A binder for this site has to cover exposed leucine, isoleucine and aromatic side chains while satisfying the amides, hydroxyls and carboxylates scattered among them. The mostly helical surface belongs to a NusB/RsmB/TIM44 domain-containing protein from Pseudomonadota, and the binder is a 64-residue minibinder. All structures, and every verdict on whether a mutation helps, harms or spares binding, are computed rather than measured.

Target sequence: MTNVKNNSRLIIVQLLYSYYLNQEKLLFDFKNPYKRFIKKICNGVIENNLVLEEKLINFLDKKFDLKNFEIIFSIILKSAIYEIFIYKKTPFKVVIDEYLKITKMFLNDKQKNIINAVLDKIAKSA

Starting binder: SEEEERQAEFVEDISKMAVALKEGGALSREFVVKTLRKKAQKDFPDPATVERLLERLVAAYDAA

Predicted starting complex, target first:
Amino acid sequence: MTNVKNNSRLIIVQLLYSYYLNQEKLLFDFKNPYKRFIKKICNGVIENNLVLEEKLINFLDKKFDLKNFEIIFSIILKSAIYEIFIYKKTPFKVVIDEYLKITKMFLNDKQKNIINAVLDKIAKSA
Amino acid sequence: SEEEERQAEFVEDISKMAVALKEGGALSREFVVKTLRKKAQKDFPDPATVERLLERLVAAYDAA
């Protein structure tokens, strides 16, 4: 099943994954009809990283340590928080639905349960 | 063993990411391999283990 809208956010997550692991500036020299959106969200997450981590911590139980999260979890959640609370150009229900689809594509059942619960909390405060 | 299970789970999970990185088309093969090596190094301290697991991840990427 191909989902053009879901593909752009999947690329965002993939680029941010490489960024946080390599700590190197992203290049947006690929061909994609949604490149402007992809670049805007990637750069927005990177530029607002500390604020996004602070907001993410507020959605987590205080006993959770963000450093113990798999890097993909924090990327999905920070991207959703950025789109909903800072970017504010896509309806929050659409944002949540798109990142839930990404969660279901790549994560095992335990990982999915954790990130789905946090995404639900984010949705309820939007 | 628990270590063997941990390594198998890592390869399974990160192979999905490797395939996705190829299908996304946003990164060169060289940069994807660099990314995958960094992930293996983060999760496993032994360099020999890192290179052995990376070989499997790159095989998944190349086969995609």

Each variant is made from, and compared with, the best design so far, called the template. Mutations always refer to the binder.

K39W replaces a helix 2 lysine that lies against target Leu21 and forms a salt bridge with target Glu70. With K39W, the predicted affinity falls sharply. No reliable bound arrangement emerges, plausibly because tryptophan adds bulk and cannot pair with the carboxylate.

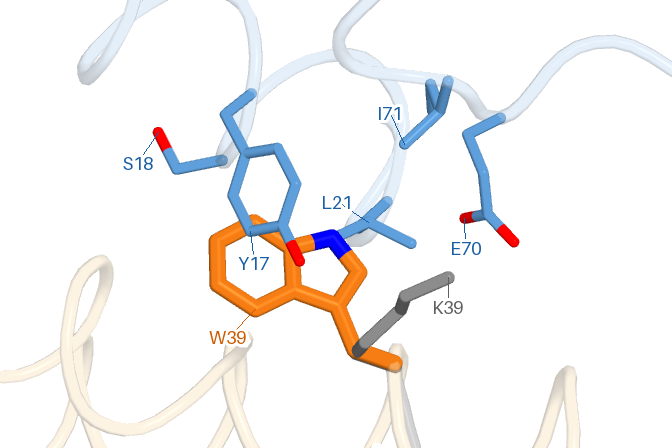
K39W laid onto the template's pose near target Tyr17, Leu21 and Glu70, with the old side chain gray, the new one orange and target residues blue. Throughout, dashed lines are the polar contacts of just the one model drawn; the text goes by what most predictions agree on, which may be fewer bonds.

K38T shortens the neighboring lysine, which also rests on target Leu21. Provided K38T is present, the binder's hold is expected to loosen. Threonine keeps that contact and hydrogen-bonds to target Asn22, which binder Lys34 now touches too, so the contacts do not explain the decline.

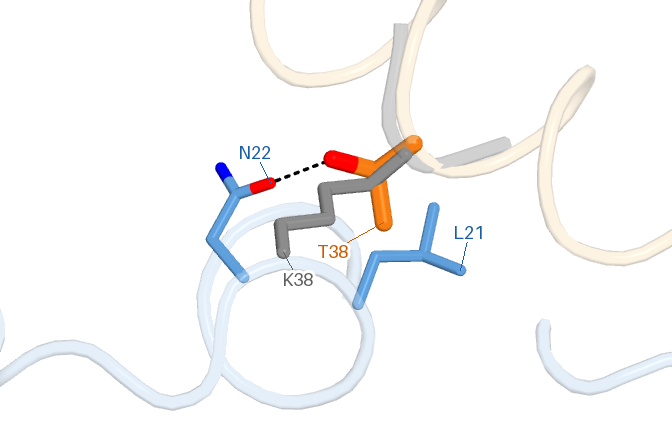
K38T beside target Leu21 and Asn22.

K39I puts a branched hydrocarbon in place of the lysine that meets target Leu21 and Glu70. Computed affinity following K39I, with the template as reference, decreases greatly. The binder cannot be placed with confidence. Since isoleucine is much smaller than tryptophan, lost charge looks a likelier cause than bulk.

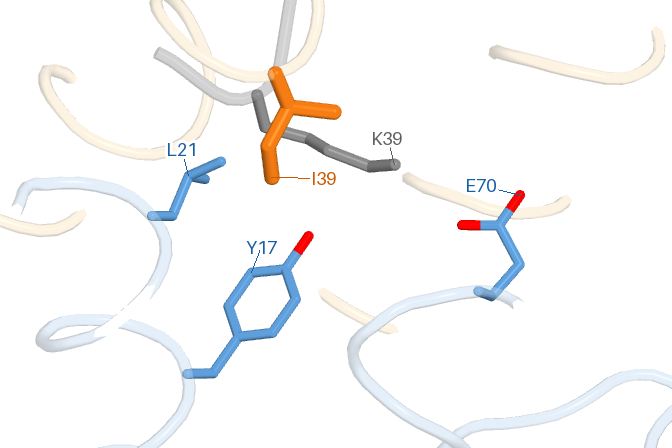
K39I with target Tyr17, Leu21 and Glu70.

T35V alters a helix 2 threonine that nestles against target Tyr17, Ser18 and Leu21 and hydrogen-bonds to Asn22. The T35V form is predicted to grip far less tightly, and it has no dependable pose. Valine has nearly the same shape, with a methyl for the hydroxyl, which suggests that the hydroxyl matters.

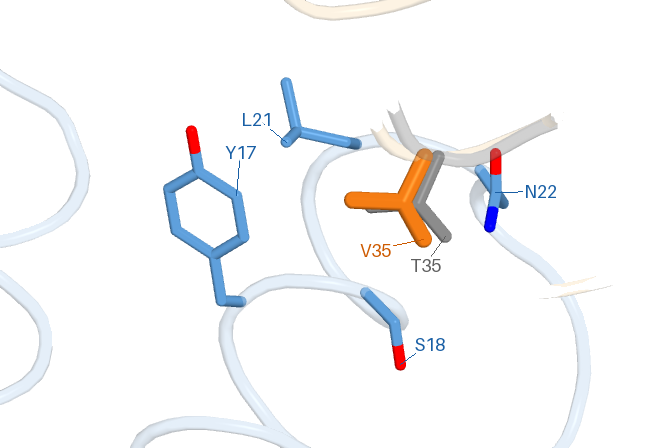
T35V laid onto the template's pose, with target Tyr17, Ser18, Leu21 and Asn22.

D13L removes a charge from helix 1, where the aspartate only grazes target Asn108 and Gln111. The prediction is that D13L strengthens binding, and this variant becomes the template. Leucine itself only brushes target Phe106 and Gln111. Elsewhere, binder Glu23 reaches target Val4, binder Lys34 meets target Asn22, and binder Thr35 hydrogen-bonds to target Ser18, while binder Lys39 leaves target Leu21. The benefit may come from a subtle reseating of the interface.

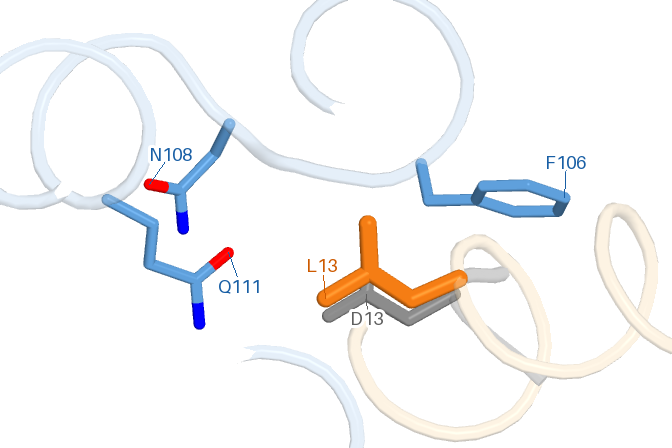
D13L near target Phe106, Asn108 and Gln111.

M17L changes a helix 1 methionine lying against target Tyr17, Ile72 and Phe106. With M17L, modelled affinity drops steeply. Leucine keeps the aromatic partners but misses Ile72, and binder Phe31 loses target Asn22 and Glu24. The longer, more flexible methionine probably fits this patch in a way that a branched chain cannot.

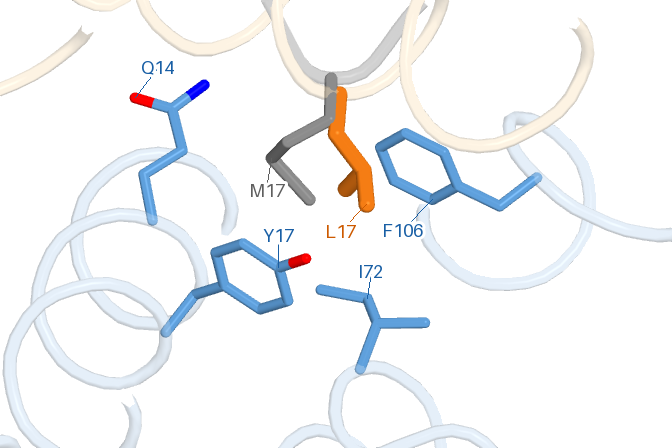
M17L among target Gln14, Tyr17, Ile72 and Phe106.

K34A trims a helix 2 lysine that touches target Asn22 and forms a salt bridge with target Glu24. Provided K34A is present, the predicted hold loosens greatly. No convincing complex forms, likely because alanine has neither the reach nor the charge to engage that glutamate.

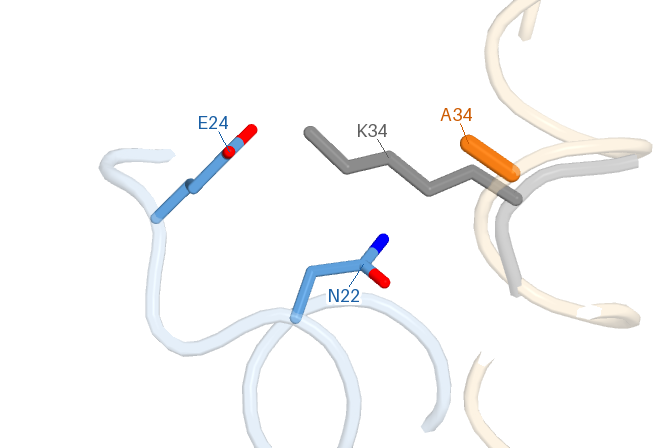
K34A opposite target Asn22 and Glu24.

A20T enlarges a helix 1 alanine that touches target Phe106 and hydrogen-bonds through its backbone to target Gln14. Predicted affinity following A20T is roughly maintained, and the template keeps alanine. Threonine preserves those contacts and adds a side-chain hydrogen bond to Gln14, which perhaps only repays the cost of taking the hydroxyl out of water.

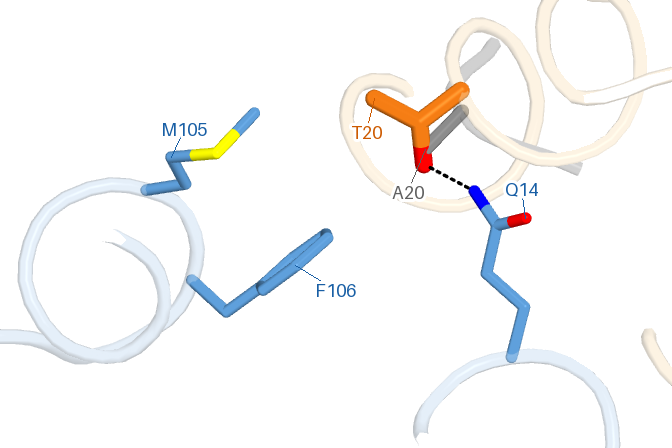
A20T with target Gln14, Met105 and Phe106.

K42I swaps a helix 2 lysine that scarcely reaches target Leu21. The K42I form grips much less tightly in the computation. Isoleucine stays just as peripheral, and binder Phe31 loses target Glu24. These contacts hardly explain so large an effect, although the lost positive charge could contribute.

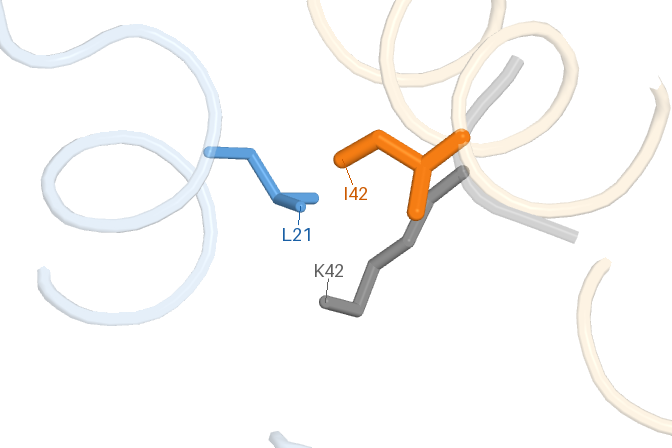
K42I near target Leu21.

K16A cuts back a helix 1 lysine at the fringe of target Met105 and Phe106. The expectation is that K16A weakens binding severely. Alanine remains at the fringe and binder Leu13 gains target Glu70, but binder Glu23, Phe31 and Lys34 lose their packing against target Val4, Glu24 and Asn22, respectively. A residue with little direct contact can apparently influence how the whole binder sits.

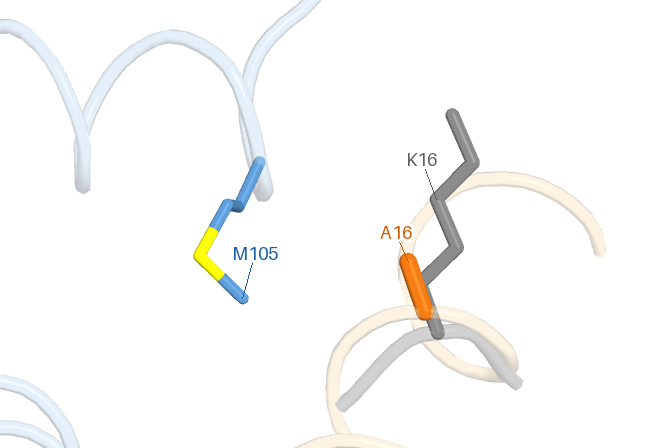
K16A near target Met105.

T35Y puts a large ring in place of the threonine, which in this template touches target Tyr17 and Ser18 and hydrogen-bonds to Ser18 and Asn22. With T35Y, computed affinity plunges, leaving no trustworthy pose. Tyrosine has a hydroxyl, but presumably carries it too far from the backbone for this close-fitting spot.

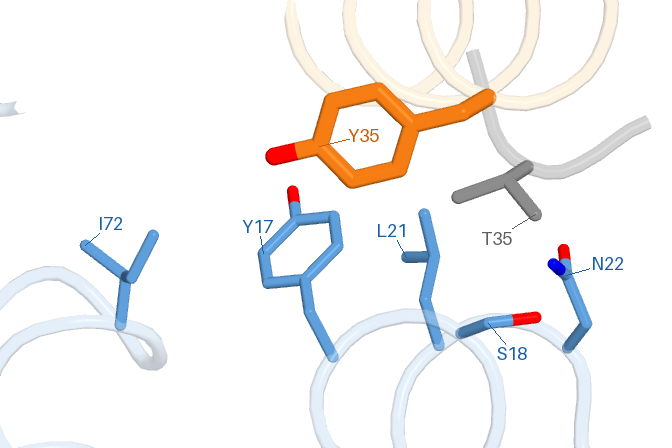
T35Y with target Tyr17, Ser18, Leu21, Asn22 and Ile72.

K39M exchanges the lysine paired with target Glu70 for a neutral chain of similar shape. Provided K39M is present, the modelled hold slackens drastically, and the binder's placement is uncertain. Tryptophan, isoleucine and methionine differ in shape but all lack charge, which points to the salt bridge as the important feature.

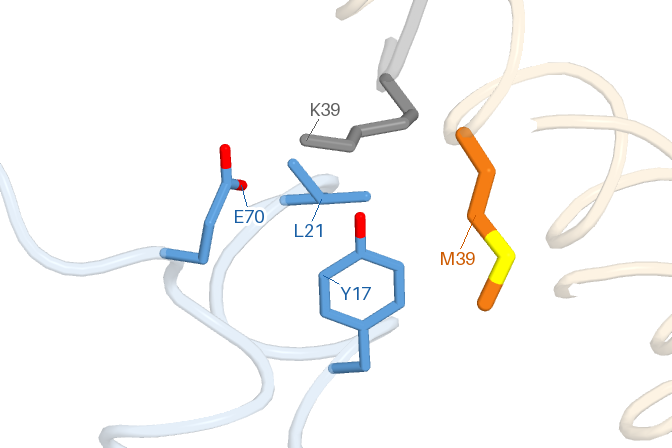
K39M facing target Tyr17, Leu21 and Glu70.

T35H offers a polar ring where threonine bonds to target Ser18 and Asn22. Relative to the template, predicted affinity following T35H decreases greatly. Histidine makes neither bond and rests on target Leu21 in a shifted pose. Binder Leu13 and Lys16 find new contacts, while binder Met17, Leu21 and Ala26 come away from target Ile72, Gln14 and Phe30, respectively. Position 35 seems to need both small size and a hydroxyl.

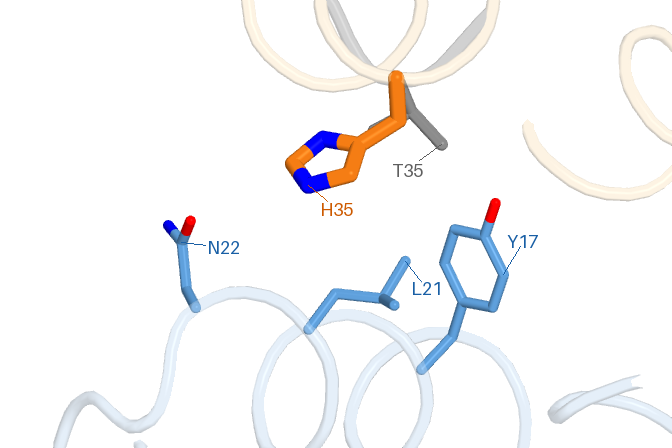
T35H with the old binder laid onto the new pose, near target Tyr17, Leu21 and Asn22.

A26L enlarges a loop alanine that sits against target Leu15 and Phe30. The A26L form is computed to grip far less tightly, with no well-defined bound position. Leucine suits these hydrophobic partners chemically, so the likely trouble is lack of room.

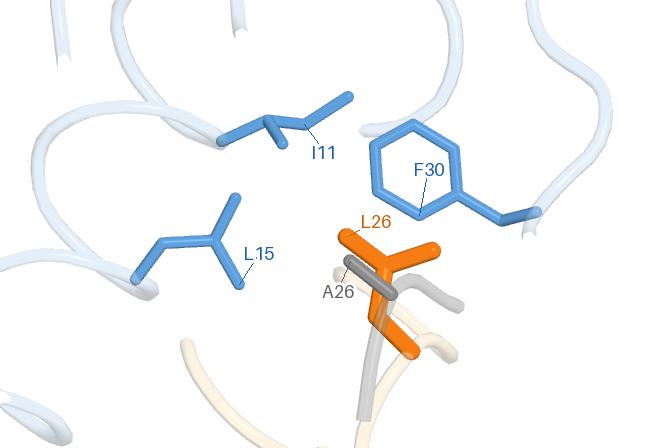
A26L beside target Ile11, Leu15 and Phe30.

D43S removes a helix 2 carboxylate that lies close to the like charge of target Glu70. The prediction is that D43S weakens binding greatly. Serine makes no lasting contact with the target, though binder Lys42 now leans on target Leu21. Relieving repulsion ought to help, so the contacts leave this unexplained; the aspartate may have a role within the binder.

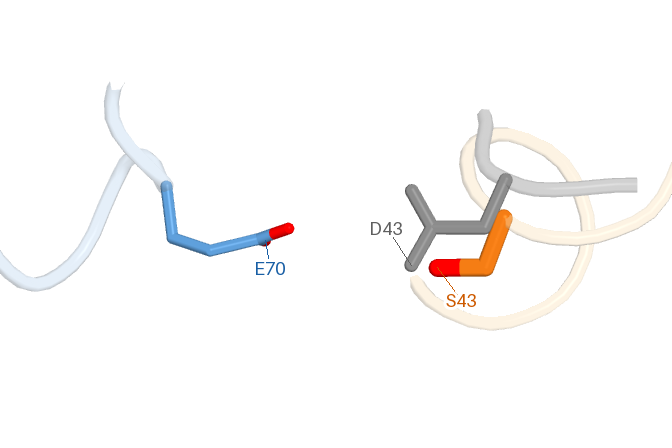
D43S near target Glu70.

E9Y replaces a helix 1 glutamate that hydrogen-bonds to target Asn108. With E9Y, predicted affinity falls. Tyrosine keeps the bond and also packs against Asn108, while binder Leu13 and Lys39 gain packing. However, binder Phe31 and Lys34 slip off target Glu24 and Asn22, respectively, and binder Thr35 loses its bond to target Ser18. These losses along helix 2 may outweigh the gains.

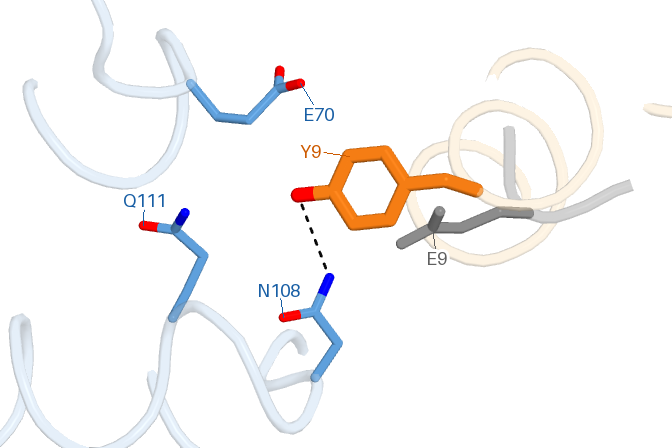
E9Y with target Glu70, Asn108 and Gln111.

D43P substitutes proline for the aspartate near target Glu70. Provided D43P is present, the hold is expected to loosen severely, and no credible pose is found. Proline lacks a backbone amide hydrogen and may disturb helix 2, though the serine result suggests that losing aspartate is costly in itself.

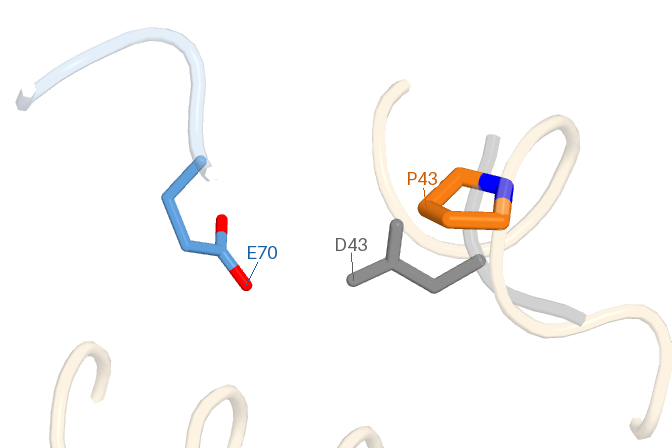
D43P near target Glu70.

G24T adds a side chain to a helix 1 glycine that only skims target Val4, Lys5, Ile11 and Gln14. Computed affinity following G24T increases greatly, and the mutation joins D13L in the template. Threonine packs against target Val4, Leu10, Ile11 and Gln14 and hydrogen-bonds to Gln14, while binder Ala26 gives up target Leu15. It probably fills a vacant hollow, offering a methyl to the hydrocarbon lining and a hydroxyl to the amide.

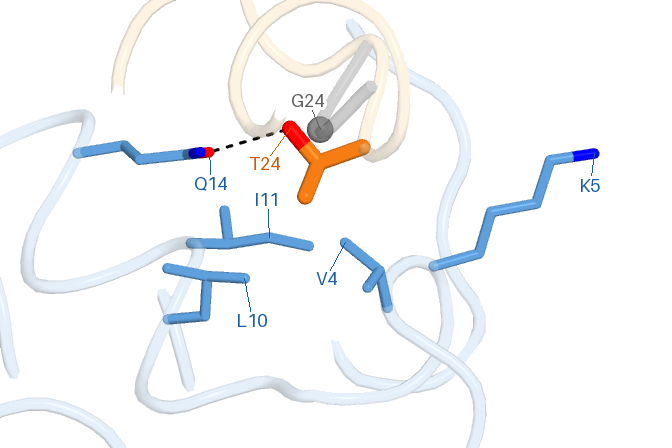
G24T among target Val4, Lys5, Leu10, Ile11 and Gln14.

I14T puts a smaller, more polar residue in place of a helix 1 isoleucine in marginal contact with target Tyr17. The I14T form is predicted to grip more tightly and becomes the template. Threonine's contact with Tyr17 is equally faint, so the interface offers no clear reason.

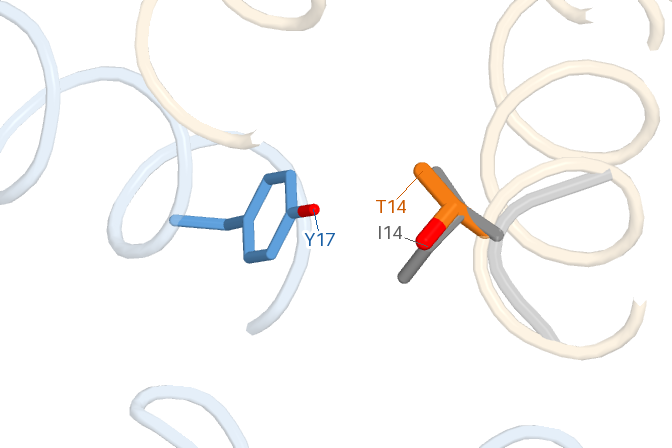
I14T near target Tyr17.

The best design overall carries D13L, I14T and G24T. It has a confidently modelled interface and is predicted to bind far better than the start.

Final binder: SEEEERQAEFVELTSKMAVALKETGALSREFVVKTLRKKAQKDFPDPATVERLLERLVAAYDAA

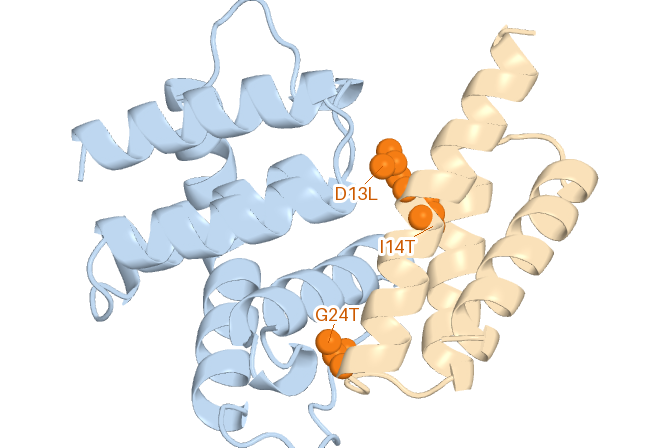
The final complex, with the target pale blue, the binder pale orange and the side chains from D13L, I14T and G24T as orange spheres.

The predictions favor a binder that pairs snug packing with well-placed polar groups. On helix 2, they favor Lys34 and Lys39 opposite target Glu24 and Glu70, and the small, hydroxyl-bearing Thr35 against target Ser18 and Asn22. On helix 1, they favor flexible Met17 against target Tyr17 and Phe106, alanine or threonine at position 20 beside target Gln14, and Thr24 between that glutamine and target Val4, Leu10 and Ile11. In the binder's loop, small Ala26 suits the approach to target Phe30. Binder Leu13 and Thr14 are also preferred, for less evident reasons.

The predictions disfavor neutralizing the binder's salt-bridging lysines, adding bulk at positions 26 or 35, removing the hydroxyl at 35, and trading Met17 for leucine. They also favor keeping binder Glu9, Lys16, Lys38, Lys42 and Asp43 over the replacements tried, even where the change adds a contact or removes an apparent repulsion.